# Fitting a nanobody to an aromatic patch on a nucleotidyl transferase domain

A protein surface rich in aromatic rings poses a problem of shape and solvation. A binder must displace water from the rings without crowding them, while accommodating the polar and charged groups among them. Here that surface belongs to a polymerase nucleotidyl transferase domain-containing protein from unclassified Thermoplasmatales.

Target sequence, possibly a single domain: MDIFLENDLKRLRYLKNYEKVAESVKAICLKHDSKARVILFGSVLRGNWTGDSDIDLLVILQAPAAKDRITVDVWRKIEAPVEIHFSSEEMFKNWYMKFLDVYSEI

Starting nanobody: QVQLQESGGGLVQPGGSLRLSCAASGSVSGIFAMGWYRQVPGKERELVATIDSQGLQLFADSARGRFTISRGNAKNTVYLQMNNLKPEDTAVYYCWSAGESDPNEGTWGQGTQVTVSS

All structures here are computed, and every verdict on binding comes from a predicted interface score rather than a measurement. Numbering runs sequentially along each chain, not by an antibody scheme.

The target presents helical residues R46, E90, M91, N94, W95, Y96, K98 and F99, strand residues H85 and F86, and loop residues F41, L100 and D101. Every change is in the nanobody. Each candidate is built from and compared with the current lead, initially the starting sequence.

## 1. D52Y

D52, in CDR2, hydrogen-bonds to the target's Y96. Replacing it with tyrosine is computed to be unfavorable. No reliable binding geometry emerges, so any explanation is tentative, but a bulky ring probably cannot take over from a short carboxylate.

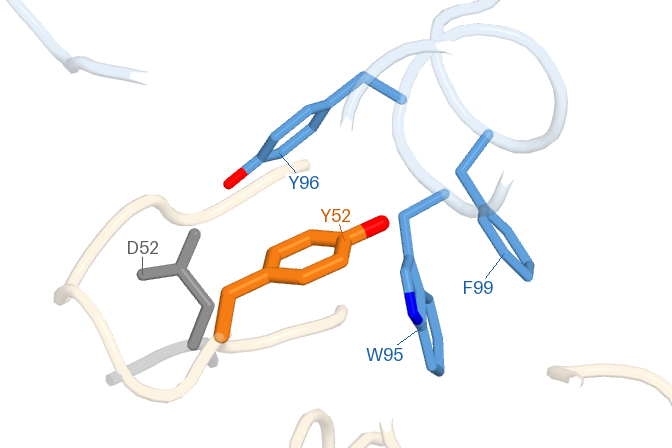
D52Y beside target W95, Y96 and F99, with the old side chain gray, the new one orange and target residues blue. In every panel, a dashed line is a polar contact in that particular model; the text counts only contacts that most of the models share.

## 2. F32L

F32, in CDR1, rests against target M91, W95 and Y96. With leucine here, predicted binding is reduced. The model cannot place the binder with confidence, which suggests that hydrophobicity alone is no substitute for a flat aromatic face.

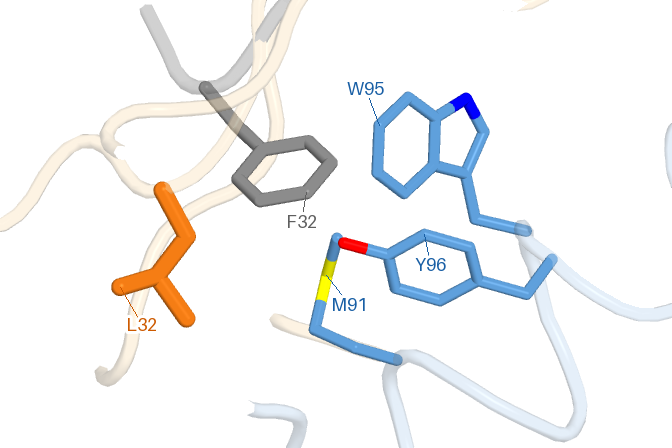
F32L near target M91, W95 and Y96.

## 3. Q57T

Q57, in CDR2, makes no consistent contact with the target. Predicted binding is essentially unchanged with threonine, and the change is not kept. T57 also stays clear of the interface, which probably explains the tolerance.

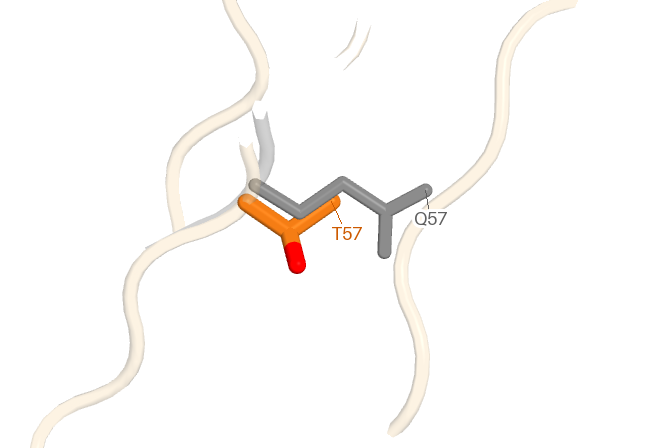
Q57T, with no target residue close enough to draw.

## 4. P103L

P103, in CDR3, lies against target M91. The leucine candidate is superior by the score and becomes the current lead. L103 reaches both M91 and W95, plausibly covering more nonpolar surface than the compact proline. Packing shifts elsewhere too: binder L58 gains W95, while F32 loses W95 and Y96, and A33 loses W95.

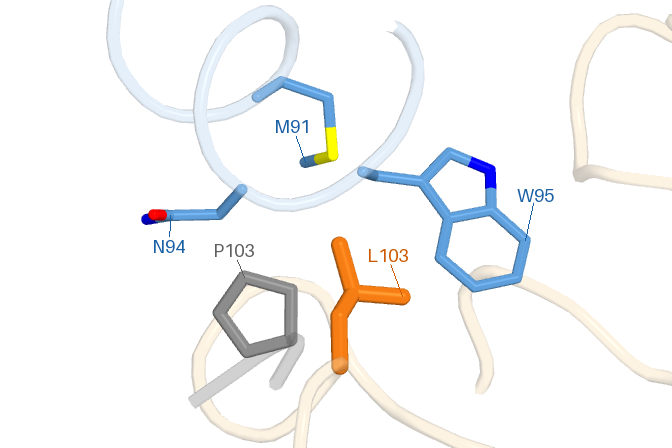
P103L among target M91, N94 and W95.

## 5. G106F

G106, in CDR3, has no persistent target contact. Phenylalanine is computed to be strongly unfavorable, and the docking becomes uncertain. The current lead may lack room for a ring here, or its loop may depend on glycine's flexibility.

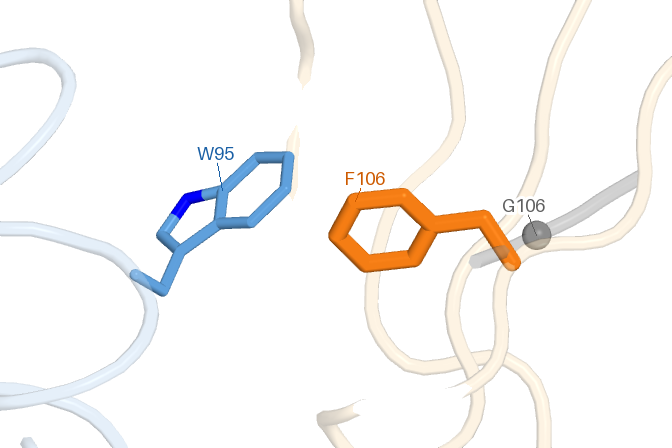
G106F near target W95.

## 6. Q54I

Q54, in CDR2, leans on target H85 and hydrogen-bonds to the backbone of F86. Isoleucine sharply reduces predicted binding. No dependable pose remains, but the chemistry suggests a reason: a hydrocarbon side chain cannot satisfy the exposed backbone of a strand.

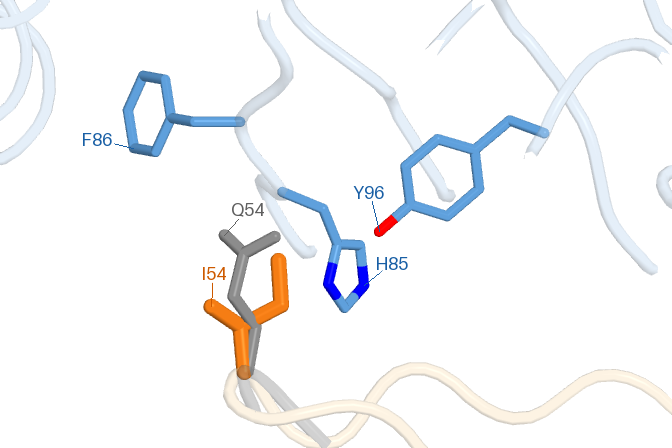
Q54I, overlaid on the earlier design's pose, with target H85, F86 and Y96.

## 7. F32W and L56F

In the current lead, F32 touches target M91, while L56 in CDR2 nestles against target F41, H85 and Y96. Enlarging both gives a candidate that is far inferior by the score. Its placement is unresolved. Crowding is plausible, though neither change can be blamed individually.

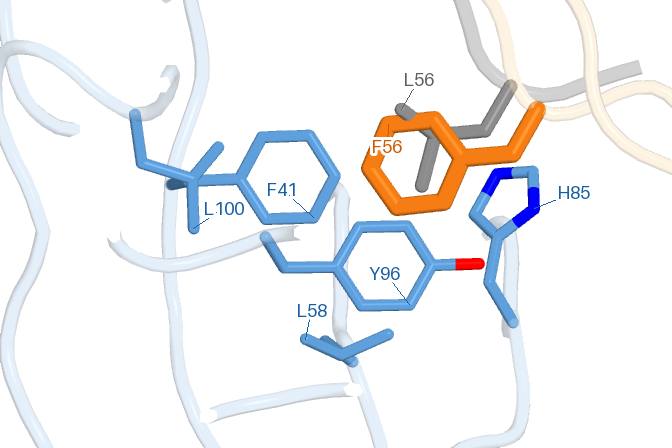
L56F among target F41, L58, H85, Y96 and L100.

## 8. L103N

L103 covers target M91 and W95. Predicted binding is reduced with asparagine, and the model settles on no convincing arrangement. The two side chains are similar in size, so the likely cost is putting a polar amide against a nonpolar patch.

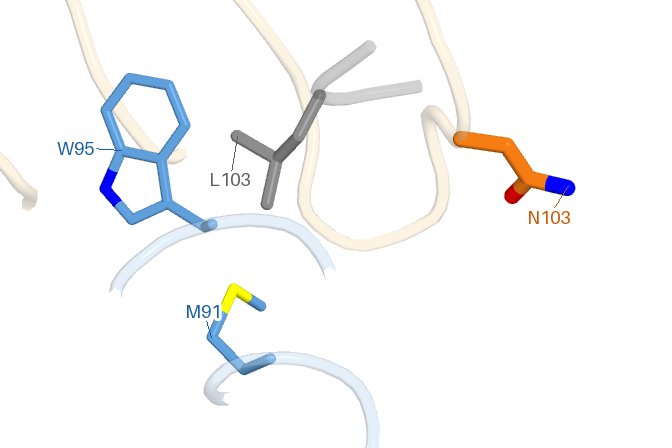
L103N, superimposed on the earlier design's pose, near target M91 and W95.

## 9. D52L

Leucine replaces D52, the hydrogen-bond partner of target Y96. This change is computed to be very unfavorable and leaves the pose in doubt. Leucine is much smaller than the tyrosine tried earlier, so bulk alone is an unlikely explanation. Both changes remove the carboxylate.

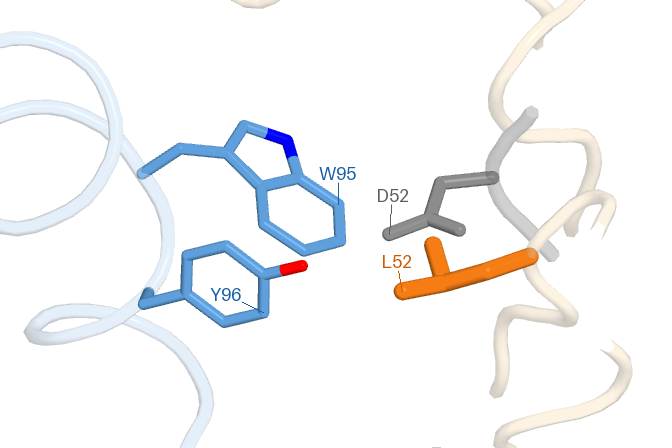
D52L beside target W95 and Y96.

## 10. F32V and L56S

Both changes shorten side chains: F32 contacts target M91, and L56 contacts target F41, H85 and Y96. Predicted binding is greatly reduced, with no trustworthy complex to inspect. Lost nonpolar packing is a reasonable guess, although the two contributions cannot be separated.

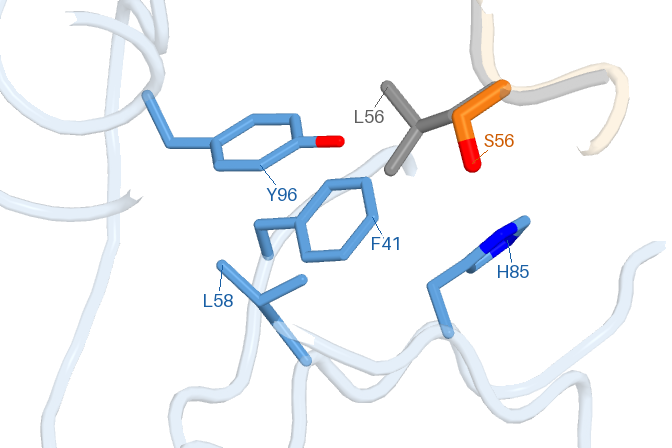
L56S, laid onto the earlier design's pose, with target F41, L58, H85 and Y96.

## 11. L58E

The binder's L58, in CDR2, sits against target W95, F99 and L100. The glutamate candidate is much inferior by the score and cannot be positioned reliably. It probably gives up packing while bringing a negative charge close to target D101.

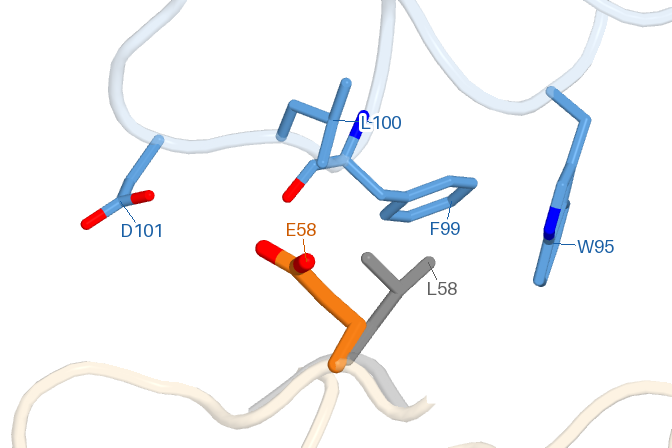
L58E near target W95, F99, L100 and D101.

## 12. L58K

Lysine now replaces the same leucine against target W95, F99 and L100. Predicted binding is about level, so the current lead retains L58.

K58 lies along F99, hydrogen-bonds to its backbone and forms a salt bridge with D101. Binder F32 and A33 regain W95, and Q54 bonds to Y96, while binder L47 loses F99. These gains seem to offset the lost packing. The contrast with glutamate suggests that the sign of the charge matters.

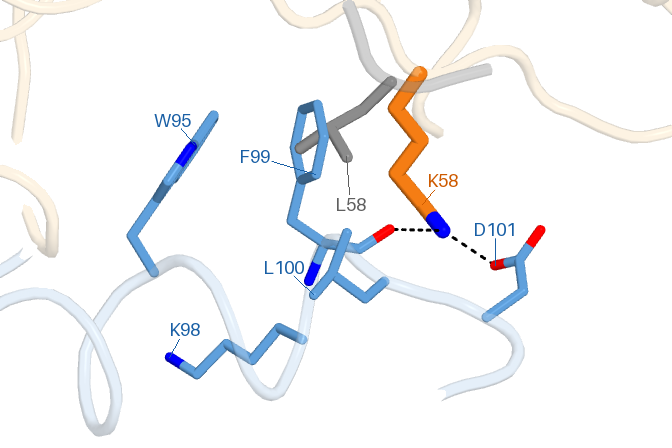
L58K with target W95, K98, F99, L100 and D101.

## 13. A33G

A33, in CDR1, has no stable target contact in the current lead. Removing its methyl group improves predicted binding, and the glycine candidate takes over as the current lead.

G33 only grazes target W95, but binder F32 and D52 now pack against that ring. Binder T50 gains F99, while L58 loses W95. The benefit appears indirect, perhaps because the extra space lets neighboring residues settle around the tryptophan.

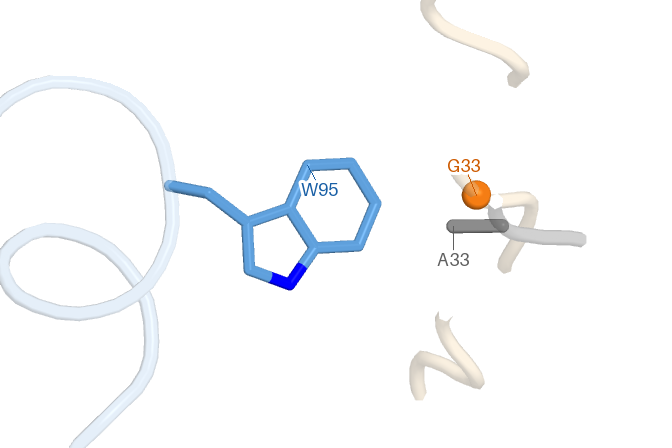
A33G next to target W95.

## 14. D52F and N104E

D52 now contacts target W95 and Y96 and keeps its hydrogen bond to Y96. N104, in CDR3, just brushes target N94 and K98. Together, the changes are computed to be highly unfavorable, and no credible pose results. This fits the earlier costs of removing D52, but the effect of N104E is not isolated.

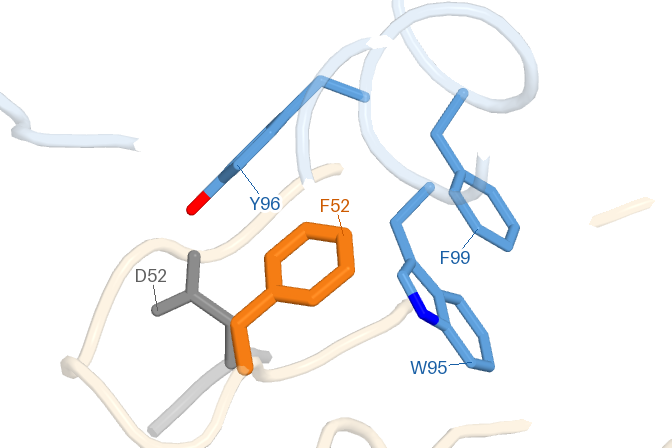
D52F near target W95, Y96 and F99.

## 15. L103R

L103 now packs against target M91 and N94, and its backbone hydrogen-bonds to K98. With arginine, the candidate is inferior by the score.

R103 makes only a glancing contact with N94. Binder F32, D52 and W96 pick up target E90, M91 and K98, respectively. However, binder Q54 loses its bond to Y96, and framework R64 loses contact with R46 and its salt bridge to D101. As with asparagine, a polar replacement seems to suit the M91 patch poorly.

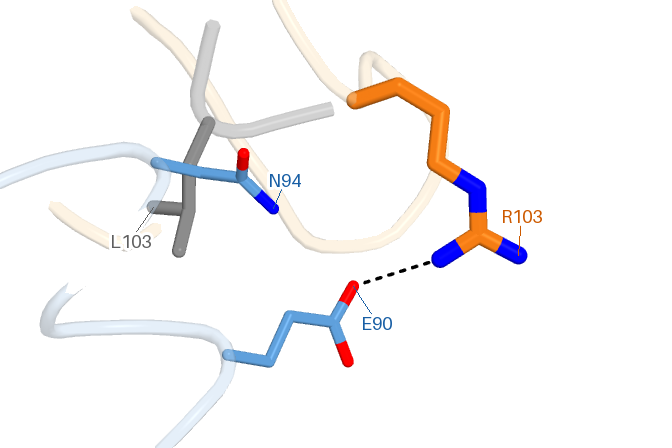
L103R near target E90 and N94, with the old binder laid onto the new pose.

## 16. M34I and L56T

M34, in CDR1, lightly touches target W95, and L56 packs against target F41, H85 and Y96. Predicted binding is severely reduced by the pair.

I34 remains marginal. T56 keeps H85 and Y96 and adds a hydrogen bond to H85, but no longer reaches F41. Binder A98 gains W95 and N104 gains N94, while E100 loses M91. The new hydrogen bond may not repay the lost nonpolar contact, though M34I could also contribute.

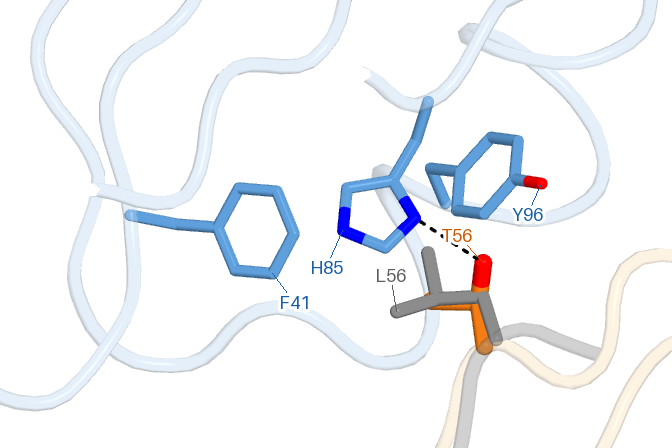
L56T beside target F41, H85 and Y96.

## 17. W96F and G106F

The binder's W96, in CDR3, lies against target W95 and F99, while G106 has no regular contact. The double change is computed to be favorable and is carried forward.

Both F96 and F106 pack against W95 and F99. Binder Y37 gains F99, A98 gains W95 and L103 gains E90, while D52 loses W95. Since G106F was strongly unfavorable in candidate 5, the smaller ring at 96 may make room for it. That remains an inference, because W96F is never tested alone and A33G is now present too.

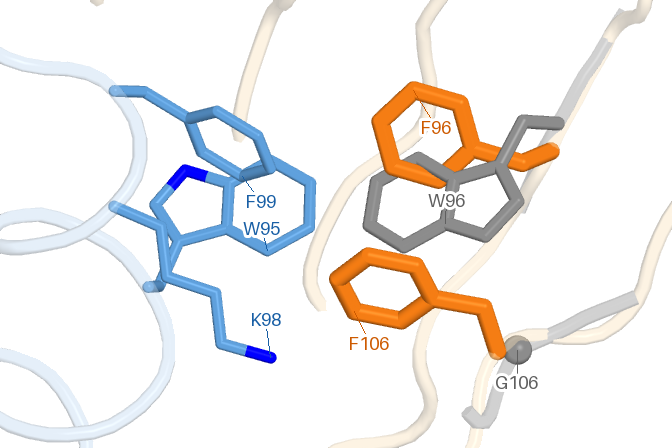
W96F and G106F with target W95, K98 and F99.

## The resulting design

Candidate 17 is the best overall, carrying A33G, W96F, P103L and G106F. It is far superior to the start by the score, and its interface is modelled with confidence.

Final nanobody: QVQLQESGGGLVQPGGSLRLSCAASGSVSGIFGMGWYRQVPGKERELVATIDSQGLQLFADSARGRFTISRGNAKNTVYLQMNNLKPEDTAVYYCFSAGESDLNEFTWGQGTQVTVSS

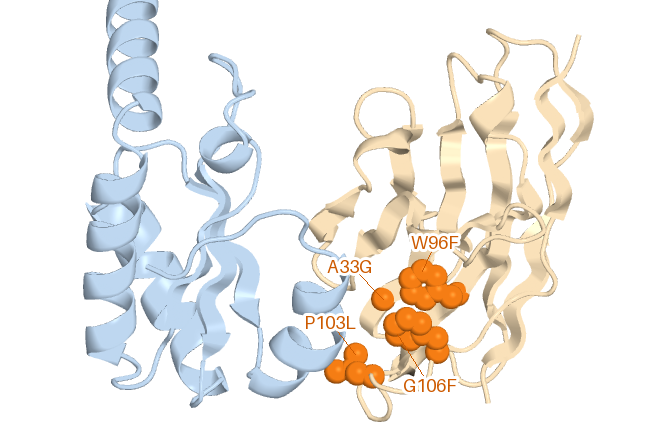
The final complex, with the target pale blue, the binder pale orange and side chains that differ from the start as orange spheres.

## What this target asks of a binder

The predictions favor a closely fitted, largely nonpolar cover over target W95 and F99. Binder F96, F106 and T50 contact both rings, supported by F32 and A98 at W95 and by Y37, L47 and L58 at F99. Space seems to matter too: glycine is preferred to alanine at 33, and F106 is favorable only in the design that also has F96 and G33.

Around this center, the predictions favor phenylalanine at binder 32 and leucine at 103, both against target M91. Leucine at 56 fits among target F41, H85 and Y96, although its alternatives are tested only in paired changes. The polar anchors are binder D52, bonded to target Y96, and Q54, bonded to Y96 and the F86 backbone.

The computed results argue against hydrophobic replacements for those anchors, polar or charged side chains at 103, and added bulk without room for it. At binder 58, near target D101, they accept leucine or lysine but disfavor glutamate.